An extended strand bearing aromatic side chains, with acidic residues nearby, poses a threefold problem for a binder: satisfying backbone hydrogen bonds, covering nonpolar rings and accommodating negative charge. The site belongs to a DUF3846 domain-containing protein from Arcicella, and the binder is a 71-residue minibinder. All structures and effects on binding are computed from a model of the interface, not measured.

Target sequence: MAKKIKALFIDVVKQTVTPIEIKNKFSEYYPLLECQIIEPIYLENSDVIYIDEEGLLCEQEGYFRLKGYPQVYAGHGLVIGTELNKQNEKDDGNCLSTLQDILNLIIFLRPNEVSGDDIEPFFEFIPYN

Starting binder: RTLYSVLVRLGRWSLADADQDGDRIDVIIVRKDDPDRRRPFTLVIEDDTSARYRLNSGRYRRVRVRFRPAD

Co-folded model of the target and the binder:
């Protein structure tokens, strides 16, 4: 049975960060992130930010960047903590980051504030022999 | 029919292979930070500069493409 954990939701449309409670399983994260496959951004305090793994492959209404990280991230984010379960295995837990920690870290971006090289896909096909 | 090397201009994704059959190109893109992370998808060619692909969500996205001649 999944347990409820404290998390922070990064909303790139509203450009807000809000505290939420959520069950610690991926099926609860997918609707919130509006995607079907997620990936982590690892923070130095052991928290992760889950994002849409295919976010940059989609048109988006909002993006964000993290201070000190070179990447542009697309779509919403979910800040989740890490803890050890009874089997000494890593599991999702209460986030350690405070709301203010994330607000200080995040830079929200609209599509017109991001370089096309970061957000516009372009495929060039070069035939083999 | 035709095998391609693909130059991808998109964030954390890098060079992949492509295989064209008619108006469809099966593409594999790879994460720059993890070569075991692969994302296959199919482009449906619309013209020599435009295609569409389907995301895992089922949505389509239009993209710019370019075909270079063989060297």
């Amino acid at each position: 049975m999944a347990k409820k954990i404290k998390a922070l939701f990064i909303d790139v449309v509203k450009q807000t960060v809000t505290p939420i409670e959520i069950k610690n399983k991926f099926s609860e994260y997918y609707p919130l992130l509006e995607c079907q496959i997620i990936e982590p951004i690892y923070l130095e305090n052991s928290d992760v930010i889950y994002i849409d793994e295919e976010g940059l492959l989609c048109e988006q209404e909002g993006y964000f960047r993290l201070k000190g990280y070179p990447q542009v991230y697309a779509g919403h984010g979910l800040v989740i903590g890490t803890e050890l379960n009874k089997q000494n295995e890593k599991d999702d837990g209460n986030c350690l980051s405070t709301l203010q920690d994330i607000l200080n870290l995040i830079i929200f971006l609209r599509p017109n504030e991001v370089s096309g090289d970061d957000i516009e896909p372009f495929f060039e096909f070069i035939p083999y022999n | 029919r035709t095998l391609y090397s693909v130059l991808v201009r998109l964030g954390r994704w890098s060079l992949a292979d492509a295989d064209q059959d008619g108006d469809r190109i099966d593409v594999i893109i790879v994460r720059k930070d993890d070569p075991d992370r692969r994302r296959p998808f199919t482009l449906v060619i619309e013209d020599d500069t435009s295609a569409r692909y389907r995301l895992n969500s089922g949505r389509y996205r239009r993209v710019r493409v370019r075909f270079r001649p063989a060297d």

The binder's first and sixth strands hydrogen-bond to the backbone of the target's F122–I126 strand. Every change is in the binder, and each variant is compared with its parent, the best design so far.

V30→A with Y60→S appears beneficial to predicted binding and is carried forward. Neither position, in the third and sixth strands respectively, touches the target steadily before or after, so contacts do not explain the gain.

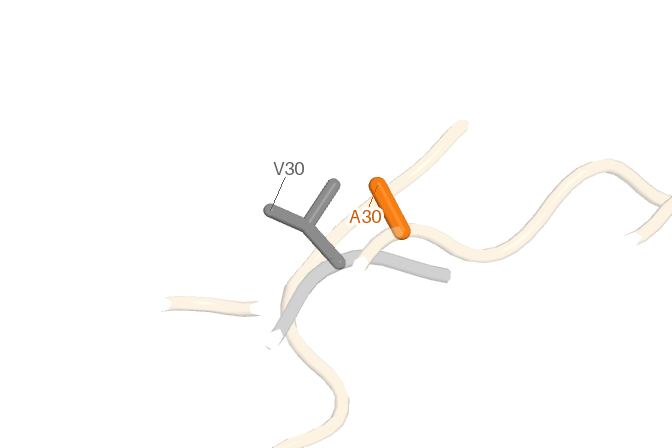
V30→A, with no target residue near enough to draw; close-ups show old side chains in gray, new ones in orange and target residues in blue. These views use one predicted model apiece and draw its polar contacts as dashes; only those that persist from model to model count as bonds in the text.

Relative to the parent, V65→Q with R68→K makes the modelled interaction much weaker. In the sixth strand, polar Q65 trades valine's contact with target F125 for target F122 and F123. In the following loop, K68 loses arginine's salt bridge to target E124 and backbone bond to F125, suggesting that retained charge alone is insufficient.

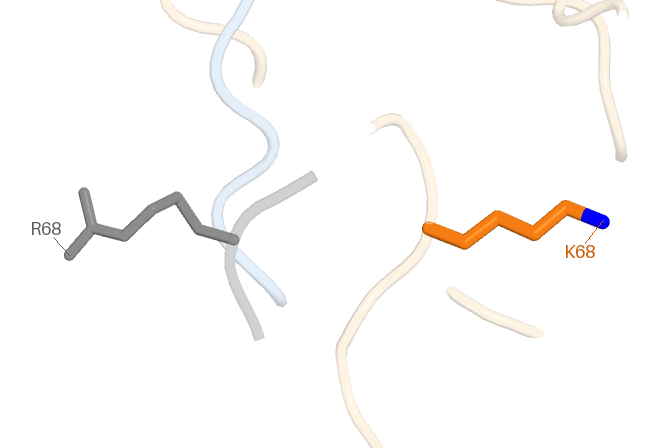
R68→K, with the old binder laid onto the new pose and no target residue near enough to draw.

The V65→L, R68→F form is predicted to grip the target far less tightly. The model cannot place it reliably, so its contacts are unknown. Phenylalanine cannot reproduce the salt bridge to target E124, a possible contributor.

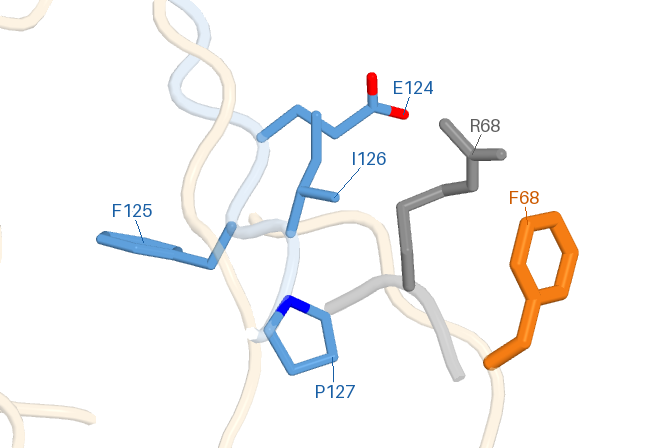
R68→F laid onto the earlier design's pose, beside target E124, F125, I126 and P127.

With L7→I and V65→L introduced, computed affinity falls sharply. First-strand I7 keeps its backbone bond to target E124 and adds contact with target I126, while L65 still meets target F125. Binder W13 leaves target L57 for E53, but the contacts hardly account for so large a loss.

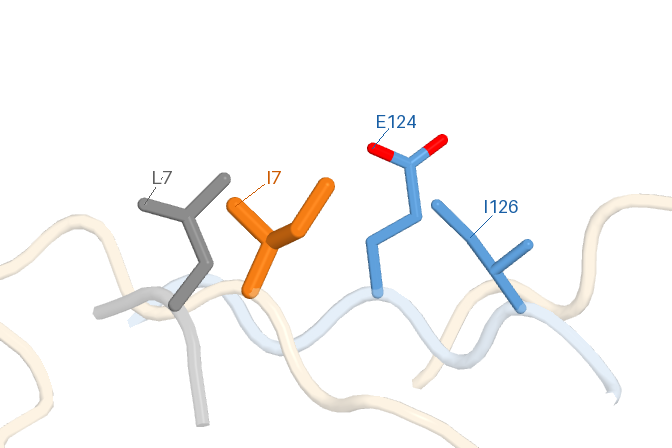
L7→I beside target E124 and I126.

I25→M with R59→K appears detrimental to predicted binding. Third-strand M25 retains contact with target F125. Sixth-strand K59 still touches target C58 but loses the salt bridge to target D52, perhaps because lysine lacks arginine's reach and broad hydrogen-bonding head.

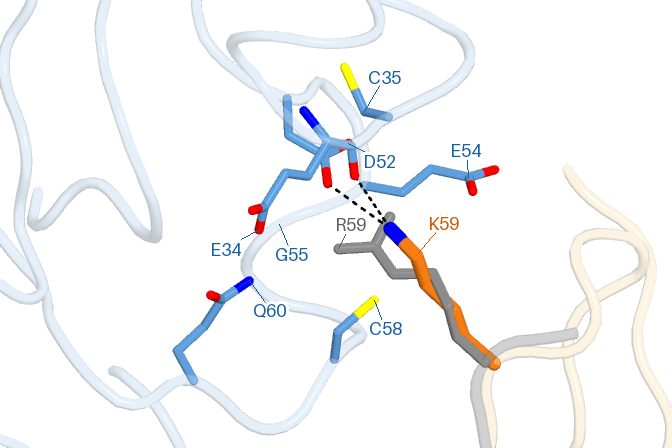
R59→K near target D52, E54 and C58.

Against the parent, I25→S with F67→L weakens the modelled interaction. Both original side chains rest on target F125. Sixth-strand L67 still does, but small, polar S25 scarcely reaches it, so the ring is probably less well covered.

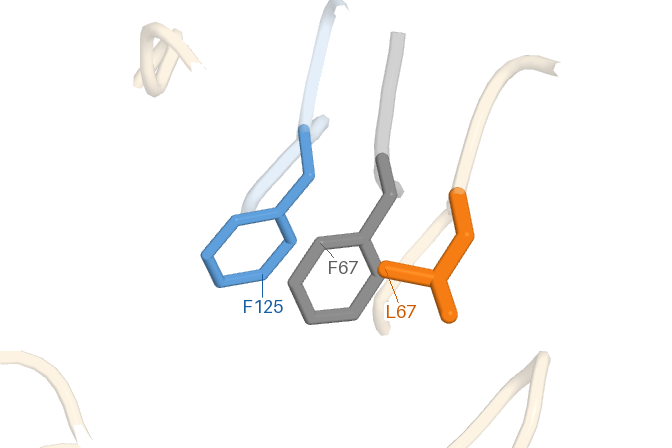
F67→L beside target F125.

The L3→G, G11→A form is expected to grip more tightly and becomes the parent. In the N-terminal loop, G3 gives up side-chain contact with target Y128 but keeps the backbone bond. Just beyond the first strand, A11 rests on target D118, whereas glycine only grazed target L56 and Q71. The added methyl may help seat this loop.

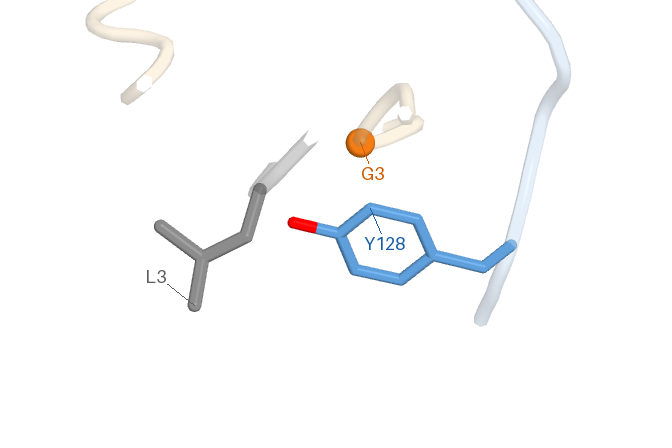
L3→G beside target Y128, with the old binder laid onto the new pose.

With G3→R and R9→H introduced, predicted affinity rises, and both changes are kept. R3 restores side-chain contact with target Y128. First-strand H9 forfeits a salt bridge to target D117, keeps its contacts with target F122, and now touches and hydrogen-bonds to target E124. Imidazole plausibly suits a position between an aromatic ring and a carboxylate.

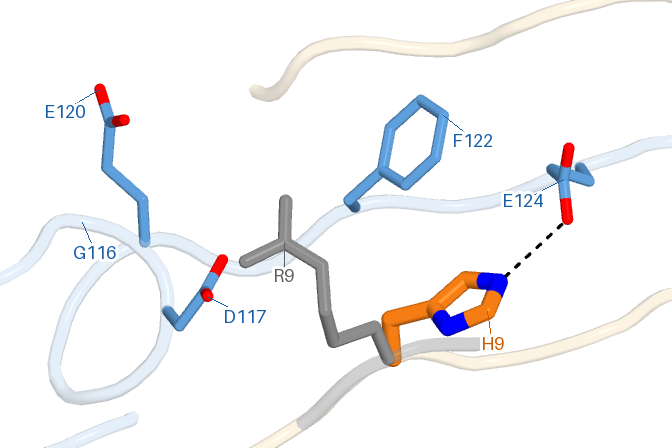
R9→H near target D117, F122 and E124.

L43→M with R59→M appears strongly detrimental to predicted binding. Fourth-strand M43 contacts target F123 and F125, as leucine did. Neutral M59 stays against target C58 but cannot form arginine's salt bridges to target D52 and E54, the more evident chemical cost.

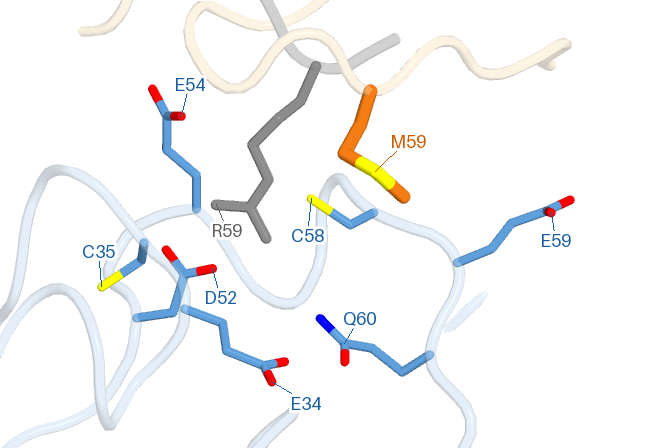
R59→M near target D52, E54 and C58.

Relative to the parent, Y4→W with L55→Q makes the computed interaction far weaker. First-strand W4 preserves contact with target F125, I126 and P127, although neighbouring binder R3 loses its backbone bond to target Y128. Fifth-strand Q55 loses leucine's packing against target E54 and L57, and binder I29 also leaves L57. An amide is probably poor cover for that nonpolar side chain.

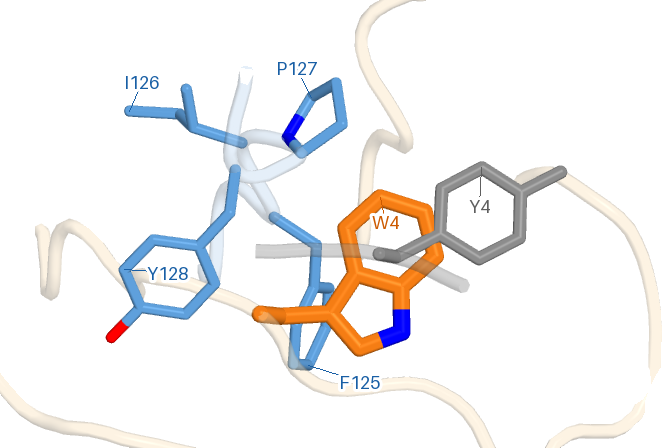
Y4→W beside target F125, I126, P127 and Y128, with the old binder laid onto the new pose.

The R3→H, I25→E form is predicted to hold the target less tightly. H3 reproduces both interactions with target Y128, whereas E25 loses isoleucine's contact with target F125. A carboxylate is an unlikely partner for a phenyl ring on an already acidic target.

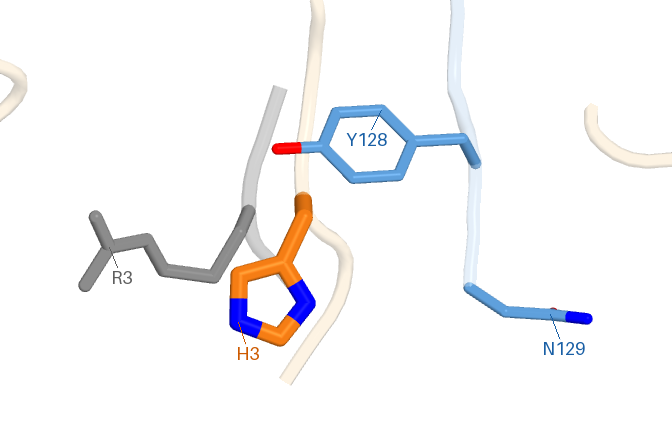
R3→H beside target Y128 and N129.

With R12→I and F41→Y introduced, modelled affinity drops. Loop residue I12 still touches target L56 and Q71 but loses target Y73 and the salt bridge to target E39. In the fourth strand, Y41 leaves target F123 for L57 and E54, hydrogen-bonding to the latter. The new bond apparently does not repay these losses.

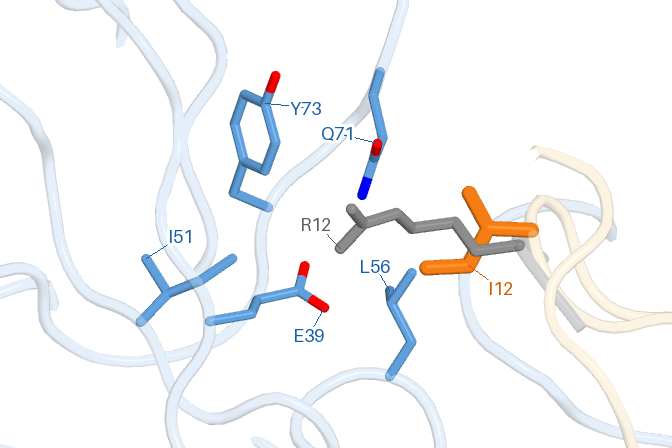
R12→I near target E39, L56, Q71 and Y73.

V8→L with Y53→L appears beneficial to predicted binding and gives the new parent. First-strand L8 extends valine's contact with target F123 to target P121. Fifth-strand L53 stays on F123 while surrendering tyrosine's hydrogen bond to the backbone of target L57. Enlarging one side chain and shrinking the other may improve their joint fit around the ring.

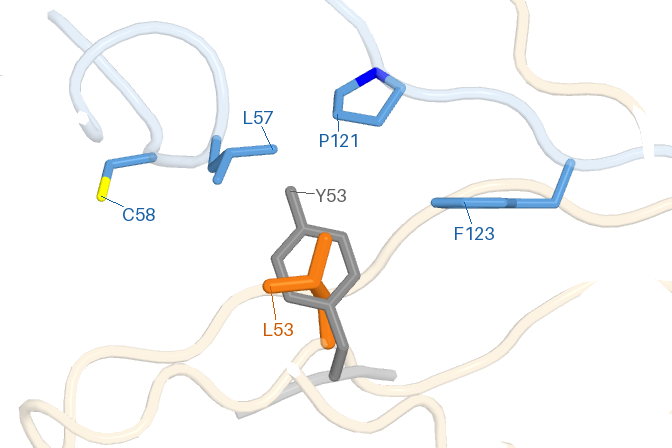
Y53→L near target L57, C58, P121 and F123.

Compared with the parent, V44→F with R61→T weakens the computed interaction. Fourth-strand position 44 has no steady target contact in either form. Sixth-strand R61 lies along target C58 and E59, which the shorter threonine only brushes. Binder A11 also loses target D118, including a backbone bond present in the parent.

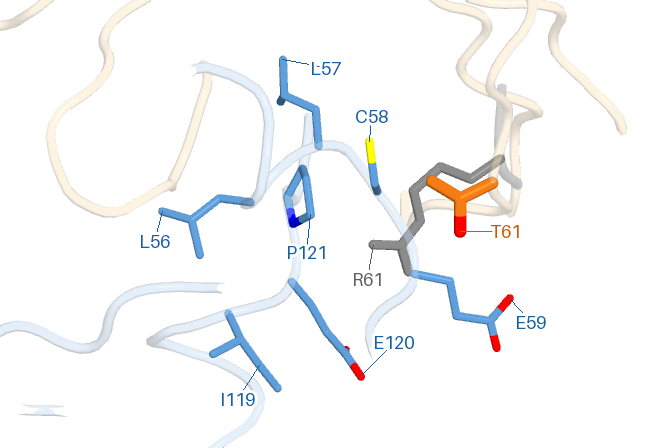
R61→T near target L57, C58, E59 and P121.

The L10→R, R39→H form is expected to grip much less tightly. Loop residue R10 replaces leucine's packing on target I119 and P121 with hydrogen bonds to the backbone of target D117 and E120, and binder A11 leaves target D118. Fourth-strand H39 exchanges a salt bridge to target E53 for hydrogen bonds to E53 and E54. These polar contacts seem poor compensation for the lost packing and ion pair.

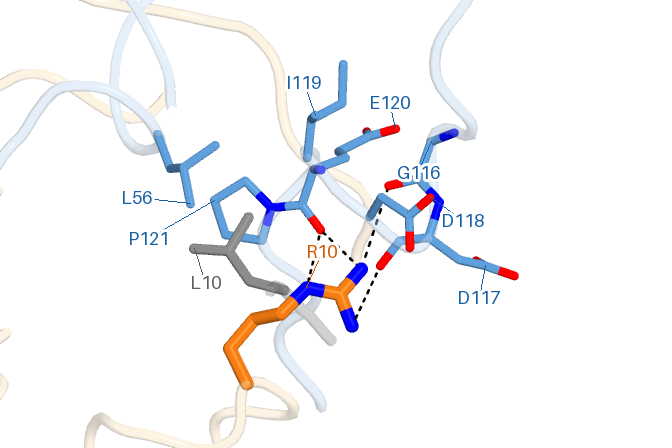
L10→R near target D117, I119, E120 and P121.

With L8→M and L43→F introduced, predicted affinity falls steeply. M8 keeps target F123 but shifts from target P121 to L57, while F43 adds target F125 to its F123 contact. Binder A11 loses its backbone bond to target D118. Both replacements are nonpolar, so shape is a likelier difficulty than polarity.

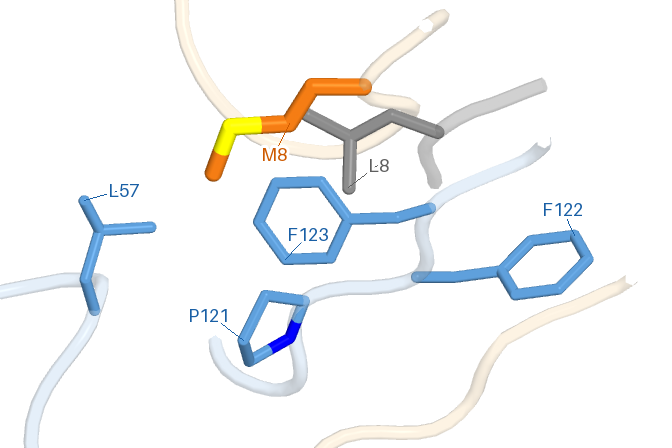
L8→M near target L57, P121, F122 and F123.

R12→G with V65→L appears detrimental to predicted binding. Glycine removes the salt bridge to target E39 and the contacts with target L56, Q71 and Y73. L65 touches target F123 as well as F125, evidently without offsetting the loss. All three variants containing L65 fare worse, although none isolates it.

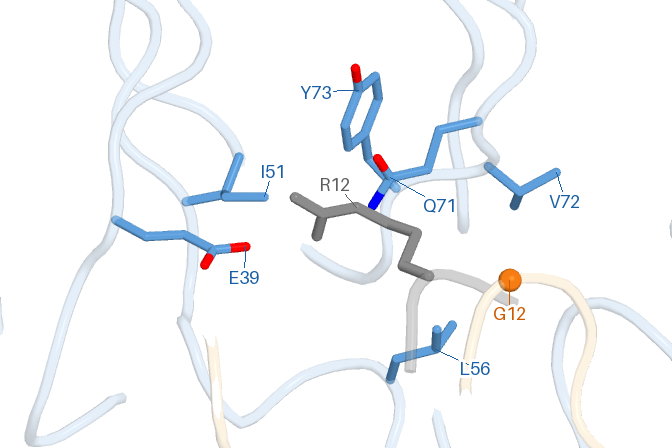
R12→G near target E39, L56, Q71 and Y73.

The best design combines L3→R, V8→L, R9→H, G11→A, V30→A, Y53→L and Y60→S. Its modelled interface is confident, and it is predicted to bind far better than the starting binder.

Final binder: RTRYSVLLHLARWSLADADQDGDRIDVIIARKDDPDRRRPFTLVIEDDTSARLRLNSGRSRRVRVRFRPAD

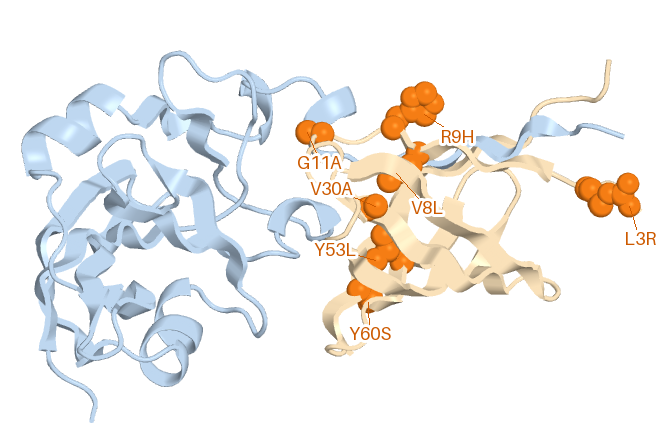
The final complex, with the target in pale blue, the binder in pale orange and side chains that differ from the start as orange spheres.

The predictions favor a binder that hydrogen-bonds along the target's F122–Y128 backbone, through positions 3, 5, 7 and 9 and positions 64, 66 and 68, and covers the nearby nonpolar side chains closely. Binder L8, F41, L43, L53 and V63 surround target F123, while Y4, I25, V65 and F67 cover target F125. Binder L10 meets target I119 and P121, and L55 meets target L57. Around this core, the favored design has alanine at 11, histidine at 9 facing target E124, a long side chain at 61, and arginines at 12 for target E39, 39 for E53, 59 for D52 and E54, and 68 for E124.

Because changes come in pairs, individual assignments remain inferences. The predictions argue against replacing these arginines, even with lysine at 59 or 68; against polar residues at 10, 25, 55 or 65; and against assuming that a similar or larger nonpolar residue will fit, as with leucine at 65 or methionine and phenylalanine at 43.